Interviewer: What is the target?

Designer: It is a Pseudomonadota protein, or possibly one domain of it, from the polyketide cyclase / dehydrase and lipid transport family.

Interviewer: Where is the site? Here are the sequences.

Target: MIDAHCHSSSILVRTDAARAFRLMADGGRQGRWALGSWRRRQVDVNTFVGESMFTGAATWVRLHADPERLTVDYEVAASEGALRFRNAARVIDGPALGHPAGTAVVTLFTWRLADQSDDAWAQIGSTHETEMFLIRALLESGRDGEDDDDGDGEA

Starting binder, a 67-residue minibinder: MTPEEIMKELFKFTKDTGFNIYDEDDVEKLYKILHEELKDMTPKEQKEAAELFGKLIEQLQEEQKED

Here is the predicted structure of the unmutated complex.
Amino acid sequence: MIDAHCHSSSILVRTDAARAFRLMADGGRQGRWALGSWRRRQVDVNTFVGESMFTGAATWVRLHADPERLTVDYEVAASEGALRFRNAARVIDGPALGHPAGTAVVTLFTWRLADQSDDAWAQIGSTHETEMFLIRALLESGRDGEDDDDGDGEA
Amino acid sequence: MTPEEIMKELFKFTKDTGFNIYDEDDVEKLYKILHEELKDMTPKEQKEAAELFGKLIEQLQEEQKED
Repeated sequence: MIDAHCHSSSILVRTDAARAFRLMADGGRQGRWALGSWRRRQVDVNTFVGESMFTGAATWVRLHADPERLTVDYEVAASEGALRFRNAARVIDGPALGHPAGTAVVTLFTWRLADQSDDAWAQIGSTHETEMFLIRALLESGRDGEDDDDGDGEA
Repeated sequence: MTPEEIMKELFKFTKDTGFNIYDEDDVEKLYKILHEELKDMTPKEQKEAAELFGKLIEQLQEEQKED
């Protein structure tokens, strides 16, 4: 019998892999798609604190991005001192998988804690599935969610 | 309020306000409504609400996407 220890959620997006990776690696902008940690404030170079949309409780996130592999490791905890590895993102160039040029596949992973209840495990899985649509909306808008100069334009 | 009732409220909000899924301020307002309802739900209800919210976002993206 094989027990599930990781949930993965993926979506194909109509943007290049580099742009998709930049969104996933941007801790400030993660609050625009991460329901478990919105309203983010930066507290150190790679460390952010936000709020759970579900409870209002503080959720700390520290990012470790690898631009060569297009991966981001996320440490997540209720306090900075408890930060530990929990989630990850991987971006794959769409053409590498036979999809059209100018596309990418974005995948989120979460690993199950040994003491996580079945209900909490199911909830985070469903949350990651929903976050795929938020990520796609941001990446396909022509805007990357930054406050641009004027450009103003948010494209 | 049930997950289904919240989604109807959110959908009505999007229609009443001319909601733009790509506008950061609009999304913030939608999130505030969602958060206020989620915090009073059980974990099972929160899971269902998150799933329905994803469908709402998908629908809005399709409606507001123009080629």

Designer: The binder's second and third helices lie against a surface of target helices and loops, including Arg32, Trp38, Met53, Phe54 and the stretch from Ala122 to Ser141. All structures and outcomes here are computed, and none is measured. Each design is compared with the reference, the best so far, which is initially the starting binder.

Interviewer: What does Glu28Leu do, in the binder's second helix?

Designer: Glu28 has no consistent contact with the target, yet the design ranks far lower and cannot be placed reliably. Contacts don't explain this, though losing a negative charge near the target's arginines may matter.

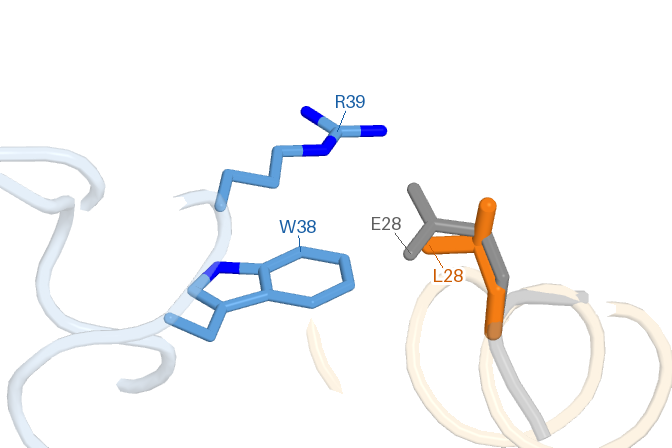
Glu28Leu overlaid on the reference pose near target Trp38 and Arg39, with the old side chain gray, the new one orange and target residues blue. Throughout, dashed lines are the polar contacts of just the one model drawn; the discussion ignores those that don't recur across predictions.

Interviewer: And Glu28Lys together with Ile57Leu?

Designer: Binder Ile57, in the third helix, rests against target Phe133 and Leu134, while Glu28 has no regular partner. The pair is predicted to weaken binding, and the pose becomes uncertain. Either the reversed charge or the altered branching could be responsible.

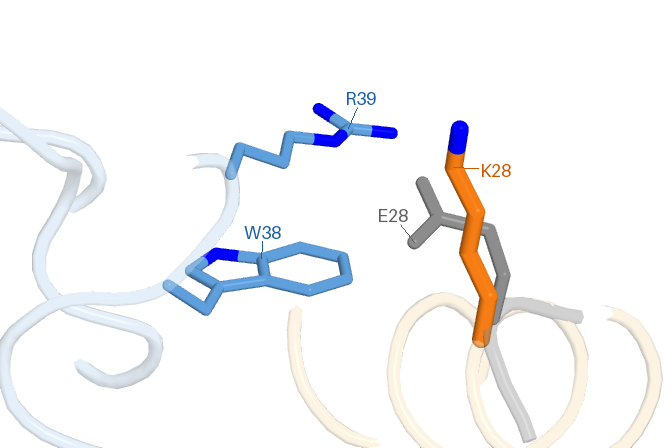
Glu28Lys overlaid on the reference pose, with target Trp38 and Arg39.

Interviewer: What about Glu24Lys with Glu28Leu?

Designer: Unlike Glu28, the binder's Glu24, also in the second helix, has a partner: it forms a salt bridge with target Arg32. This design is a much poorer predicted binder, with no dependable pose. Glu28Leu alone already costs heavily, so the share due to Glu24Lys is unclear.

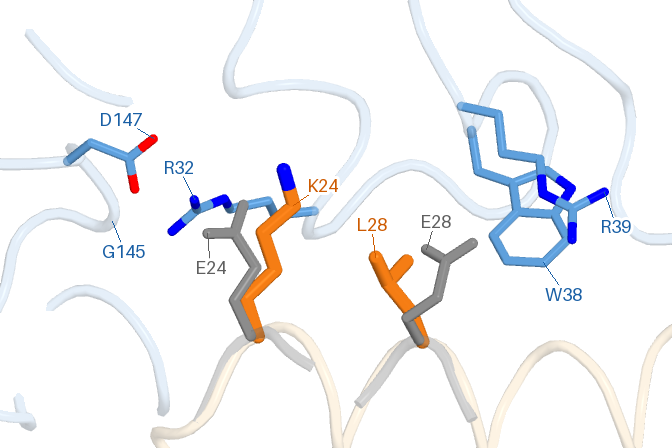
Glu24Lys and Glu28Leu overlaid on the reference pose, with target Arg32, Trp38 and Arg39.

Interviewer: How does Ile57Met fare?

Designer: It replaces the branched side chain against target Phe133 and Leu134 with a flexible one. The change is predicted to be tolerated, ranking about level, and the reference stays. Methionine keeps Leu134 but loses Phe133, and binder Tyr31 loses target Leu35. Staying hydrophobic may be enough here.

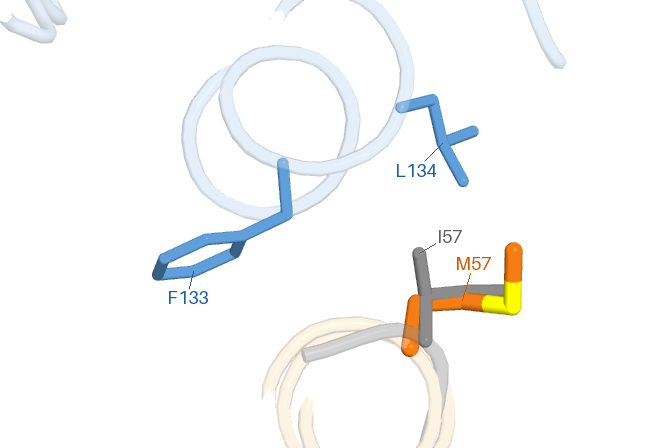
Ile57Met, with target Phe133 and Leu134.

Interviewer: What happens with Glu24Lys by itself?

Designer: That reverses the binder charge paired with target Arg32. The design is predicted to bind more weakly, and its placement is unreliable. Lysine probably turns an attraction into a repulsion.

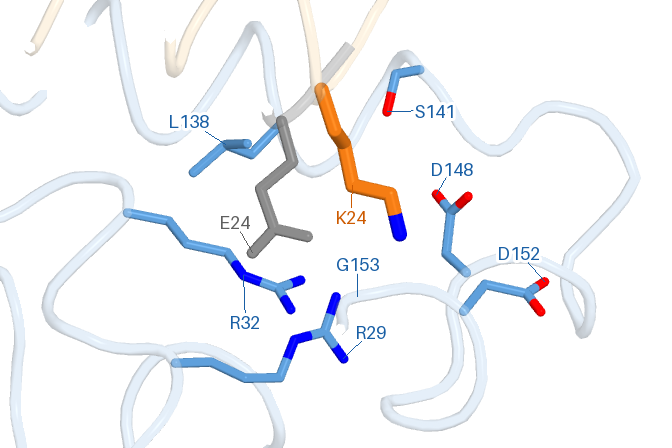
Glu24Lys, with target Arg29, Arg32 and Leu138.

Interviewer: And Gly54Leu, in the binder's third helix?

Designer: Gly54 only grazes target Thr130 and Phe133. Leucine there is predicted to be damaging, and no trustworthy pose emerges. The helices may approach too closely to admit a bulky side chain.

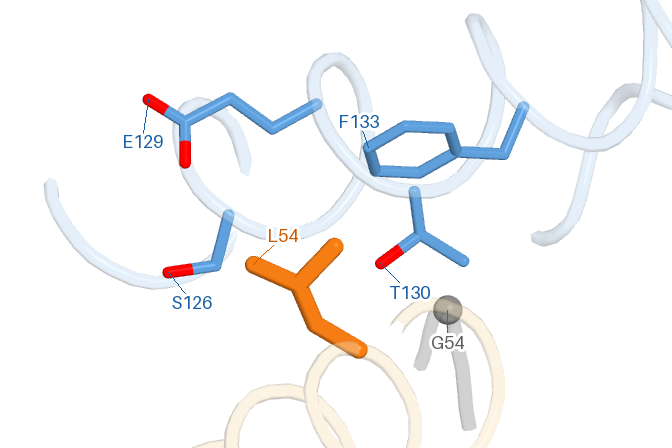
Gly54Leu, with target Ser126, Glu129, Thr130 and Phe133.

Interviewer: What about Gln46Val, in the same helix?

Designer: Binder Gln46 lies against target Phe54 and hydrogen-bonds to its backbone and to target Gln123. The design ranks lower. Its pose is uncertain, but valine's side chain cannot form hydrogen bonds, which is a likely cause.

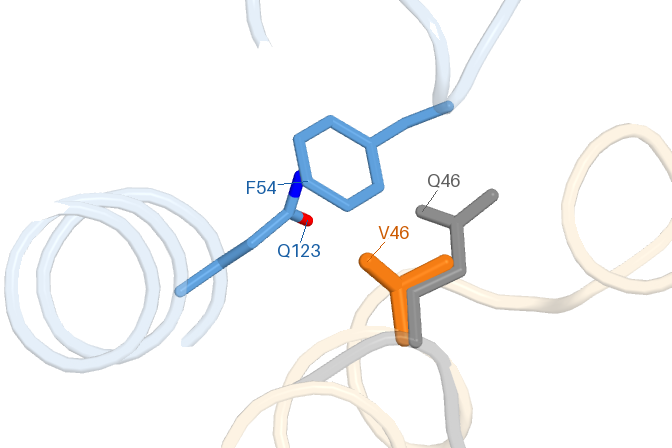
Gln46Val, with target Phe54 and Gln123.

Interviewer: What does Tyr31Phe do?

Designer: Tyr31, in the binder's second helix, hydrogen-bonds to the backbone of target Arg32 and nestles against Leu35, Trp38 and Met53. The change is predicted to strengthen binding, so this design becomes the reference. Phenylalanine gives up the hydrogen bond, keeps the other contacts, and adds packing against target Arg32 and Leu134. This largely hydrophobic pocket seems to prefer a plain ring, perhaps because the bond doesn't repay the cost of taking a hydroxyl out of water.

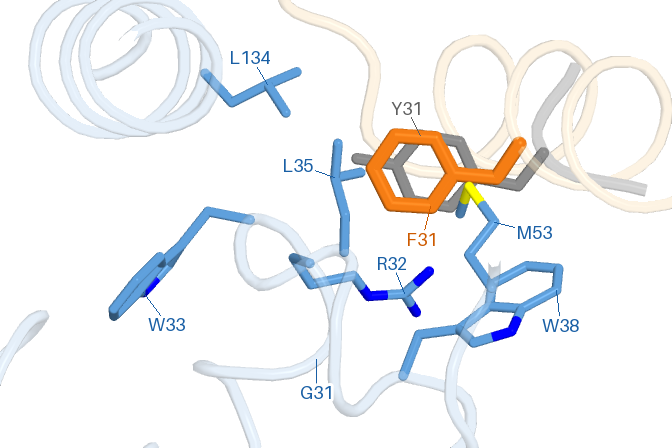
Tyr31Phe, with target Arg32, Leu35, Trp38, Met53 and Leu134.

Interviewer: Suppose Phe31Tyr is combined with Ala50Pro.

Designer: Binder Phe31 fills that pocket, and Ala50, in the third helix, hydrogen-bonds through its backbone to target Thr130. The result is a poorer predicted binder. Tyrosine regains its hydrogen bond, while proline keeps the Thr130 bond and meets target Phe54 and Ser126. Elsewhere, binder Lys47 gains a salt bridge to target Asp119, but binder Leu38 and Glu51 lose target Met53 and Ser126, respectively. Proline may strain the helix, although the returning tyrosine could account for the decline alone.

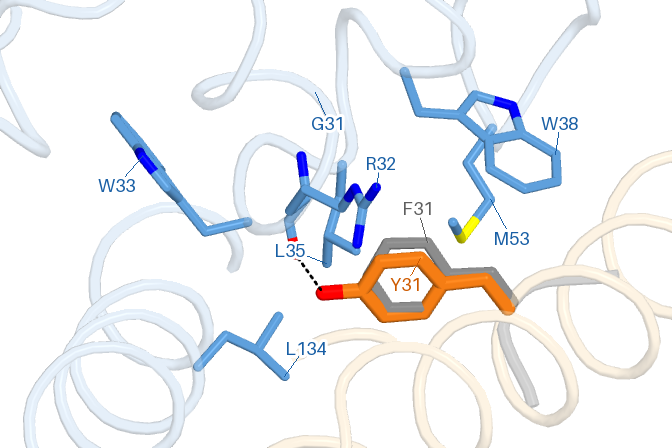
Phe31Tyr, with target Arg32, Leu35, Trp38, Met53 and Leu134.

Interviewer: How about Glu51Met?

Designer: Glu51, in the binder's third helix, sits against target Ser126 and hydrogen-bonds to it. Methionine is predicted to weaken binding. It merely brushes target Ser126 and Thr130, so it apparently trades the polar contact for very little.

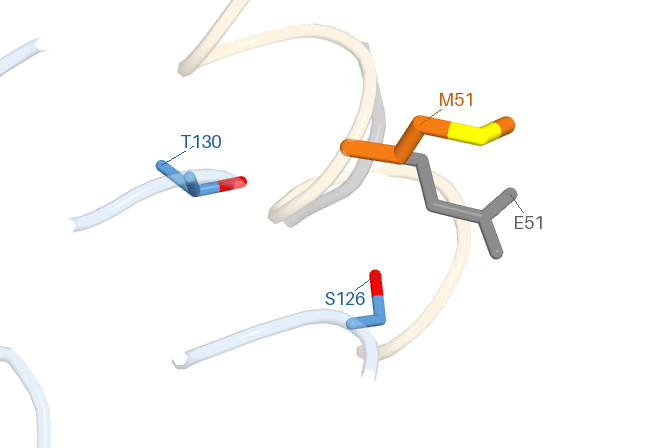
Glu51Met, with target Ser126 and Thr130.

Interviewer: And Phe31Tyr with Lys47Gln?

Designer: Binder Phe31 occupies the hydrophobic pocket, and Lys47, in the third helix, leans on target Ala122 and Gln123. This design ranks lower. Glutamine keeps both contacts, while tyrosine recovers its backbone bond but stops packing against target Arg32 and Leu134. That fits the preference for phenylalanine, without showing what Lys47Gln does alone.

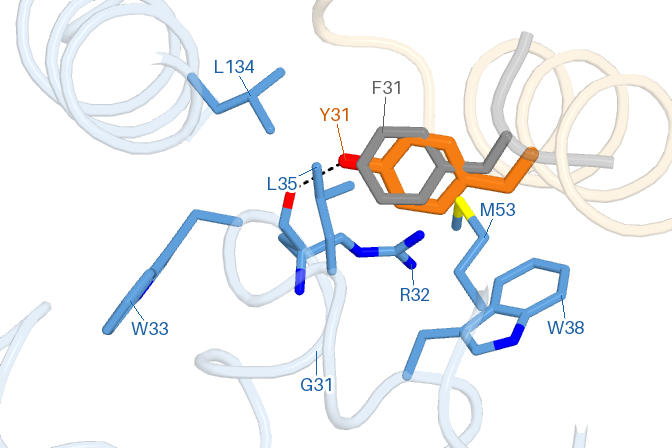
Phe31Tyr, with target Arg32, Leu35, Trp38 and Met53.

Interviewer: What does Lys65Arg do, in the binder's tail?

Designer: Lys65 sits close to target Arg14, another positive charge. The change is predicted to be advantageous and joins Tyr31Phe in the reference. Arginine lies against target Arg14 and Arg136 and forms a salt bridge with Glu140, while the backbone of binder Glu66 gains a hydrogen bond to target Arg14. The like charges remain, but arginine's flat guanidinium group can stack with others, and the salt bridge probably offsets the repulsion.

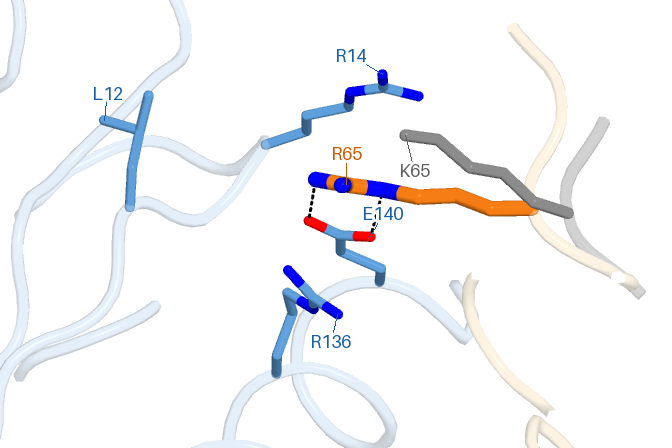
Lys65Arg, with target Leu12, Arg14, Arg136 and Glu140.

Interviewer: What about Tyr22Phe together with Lys32Glu?

Designer: In the reference, binder Tyr22, in a loop, rests on target Ala137, Glu140 and Ser141. Binder Lys32, in the second helix, touches target Trp38, and in the starting design it lies near the like-charged Arg39. The pair is predicted to bind more tightly, and both changes carry forward. Phenylalanine keeps the same neighbours, while glutamate forms a salt bridge with target Arg39. Better charge matching is a plausible reason, but neither change appears alone, so the credit can't be divided.

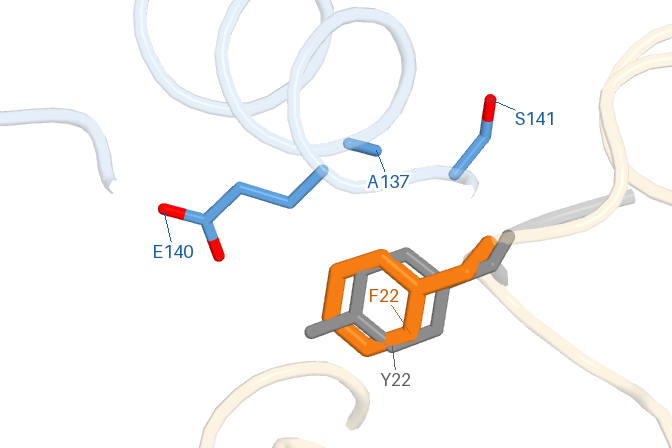
Tyr22Phe, with target Ala137, Glu140 and Ser141.

Interviewer: How does Leu38Phe fare?

Designer: Leu38, in the binder's second helix, touches target Met53 and Phe54. The design ranks about the same, so leucine stays. The ring reaches the same partners, suggesting that extra bulk adds little on this hydrophobic patch.

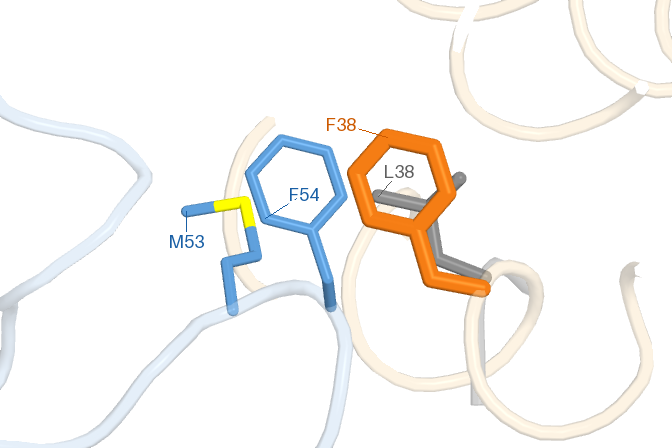
Leu38Phe, with target Met53 and Phe54.

Interviewer: And Glu51Thr?

Designer: Binder Glu51 still touches target Ser126 and hydrogen-bonds to it. Threonine is predicted to be tolerated, with no clear gain, so the reference is unchanged. It loses the packing but keeps the hydrogen bond. Taken with the methionine result, this suggests the bond matters more than charge or length.

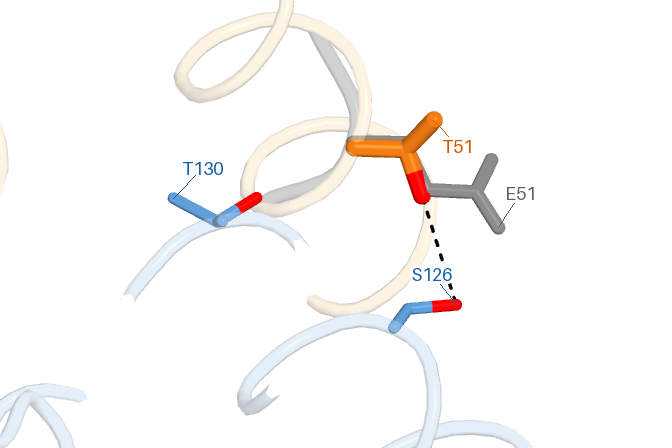
Glu51Thr, with target Ser126 and Thr130.

Interviewer: What happens with Glu24Leu?

Designer: In the current reference, binder Glu24 forms salt bridges with target Arg29, Arg32 and Arg143 and touches Leu138. The design is predicted to bind far more weakly. Leucine retains only the Leu138 contact. Since lysine here also ranks lower, this arginine cluster appears to need a negative partner.

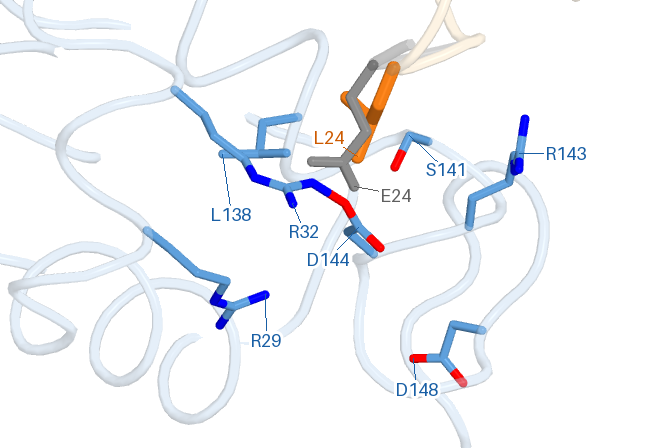
Glu24Leu, with target Arg29, Arg32, Leu138 and Arg143.

Interviewer: What about Lys39Leu?

Designer: Lys39, in the binder's second helix, hardly reaches target Phe54. The design ranks higher and becomes the reference. Leucine settles against target Thr55, and binder Glu28 gains contact with target Trp38. Leucine may extend the hydrophobic contact along this loop, and shedding a positive charge may also help.

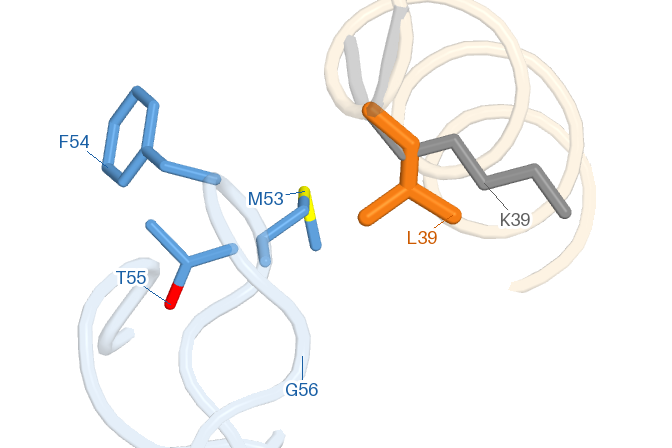
Lys39Leu, with target Met53, Phe54, Thr55 and Gly56.

Interviewer: Which design comes out best overall?

Designer: That one, which carries Tyr22Phe, Tyr31Phe, Lys32Glu, Lys39Leu and Lys65Arg. It ranks far higher than the start, and its interface is predicted with confidence.

Final binder: MTPEEIMKELFKFTKDTGFNIFDEDDVEKLFEILHEELLDMTPKEQKEAAELFGKLIEQLQEEQRED

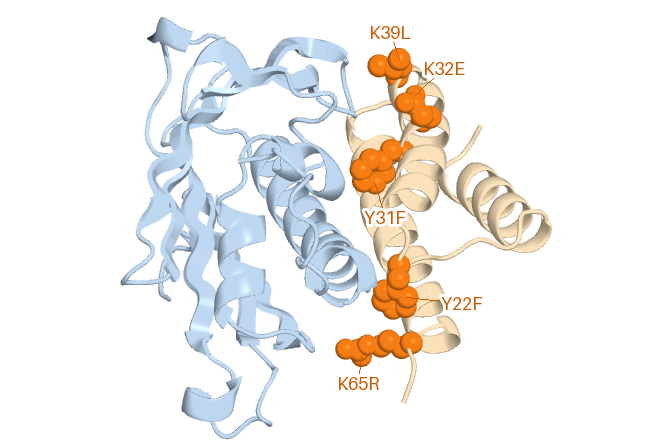
The final complex, with the target pale blue, the binder pale orange and side chains that differ from the start as orange spheres.

Interviewer: So what does this target want from a binder?

Designer: The predictions favor a hydrophobic centre with well-matched charges around it. At the centre, binder position 31 prefers phenylalanine to tyrosine against target Leu35, Trp38, Met53 and Leu134. Binder position 38 accepts leucine or phenylalanine, 39 prefers leucine to lysine, and 57 accepts isoleucine or methionine.

Facing the target's arginines, they favor glutamate at binder positions 24 and 28; in the final model Glu28 also pairs with target Arg32. Binder Phe22 and Glu32 are supported only together, and the bridge from Glu32 to target Arg39 is absent from that model. In the binder's tail, Arg65 is favored for reaching target Glu140.

Along the binder's third helix, they favor Gln46 for the backbone of target Phe54, a hydrogen-bonding side chain at 51 for target Ser126, and glycine over leucine at 54. The changes to avoid, on these predictions, are removing or reversing the negative charges at 24 and 28, making 46 or 51 hydrophobic, and crowding position 54.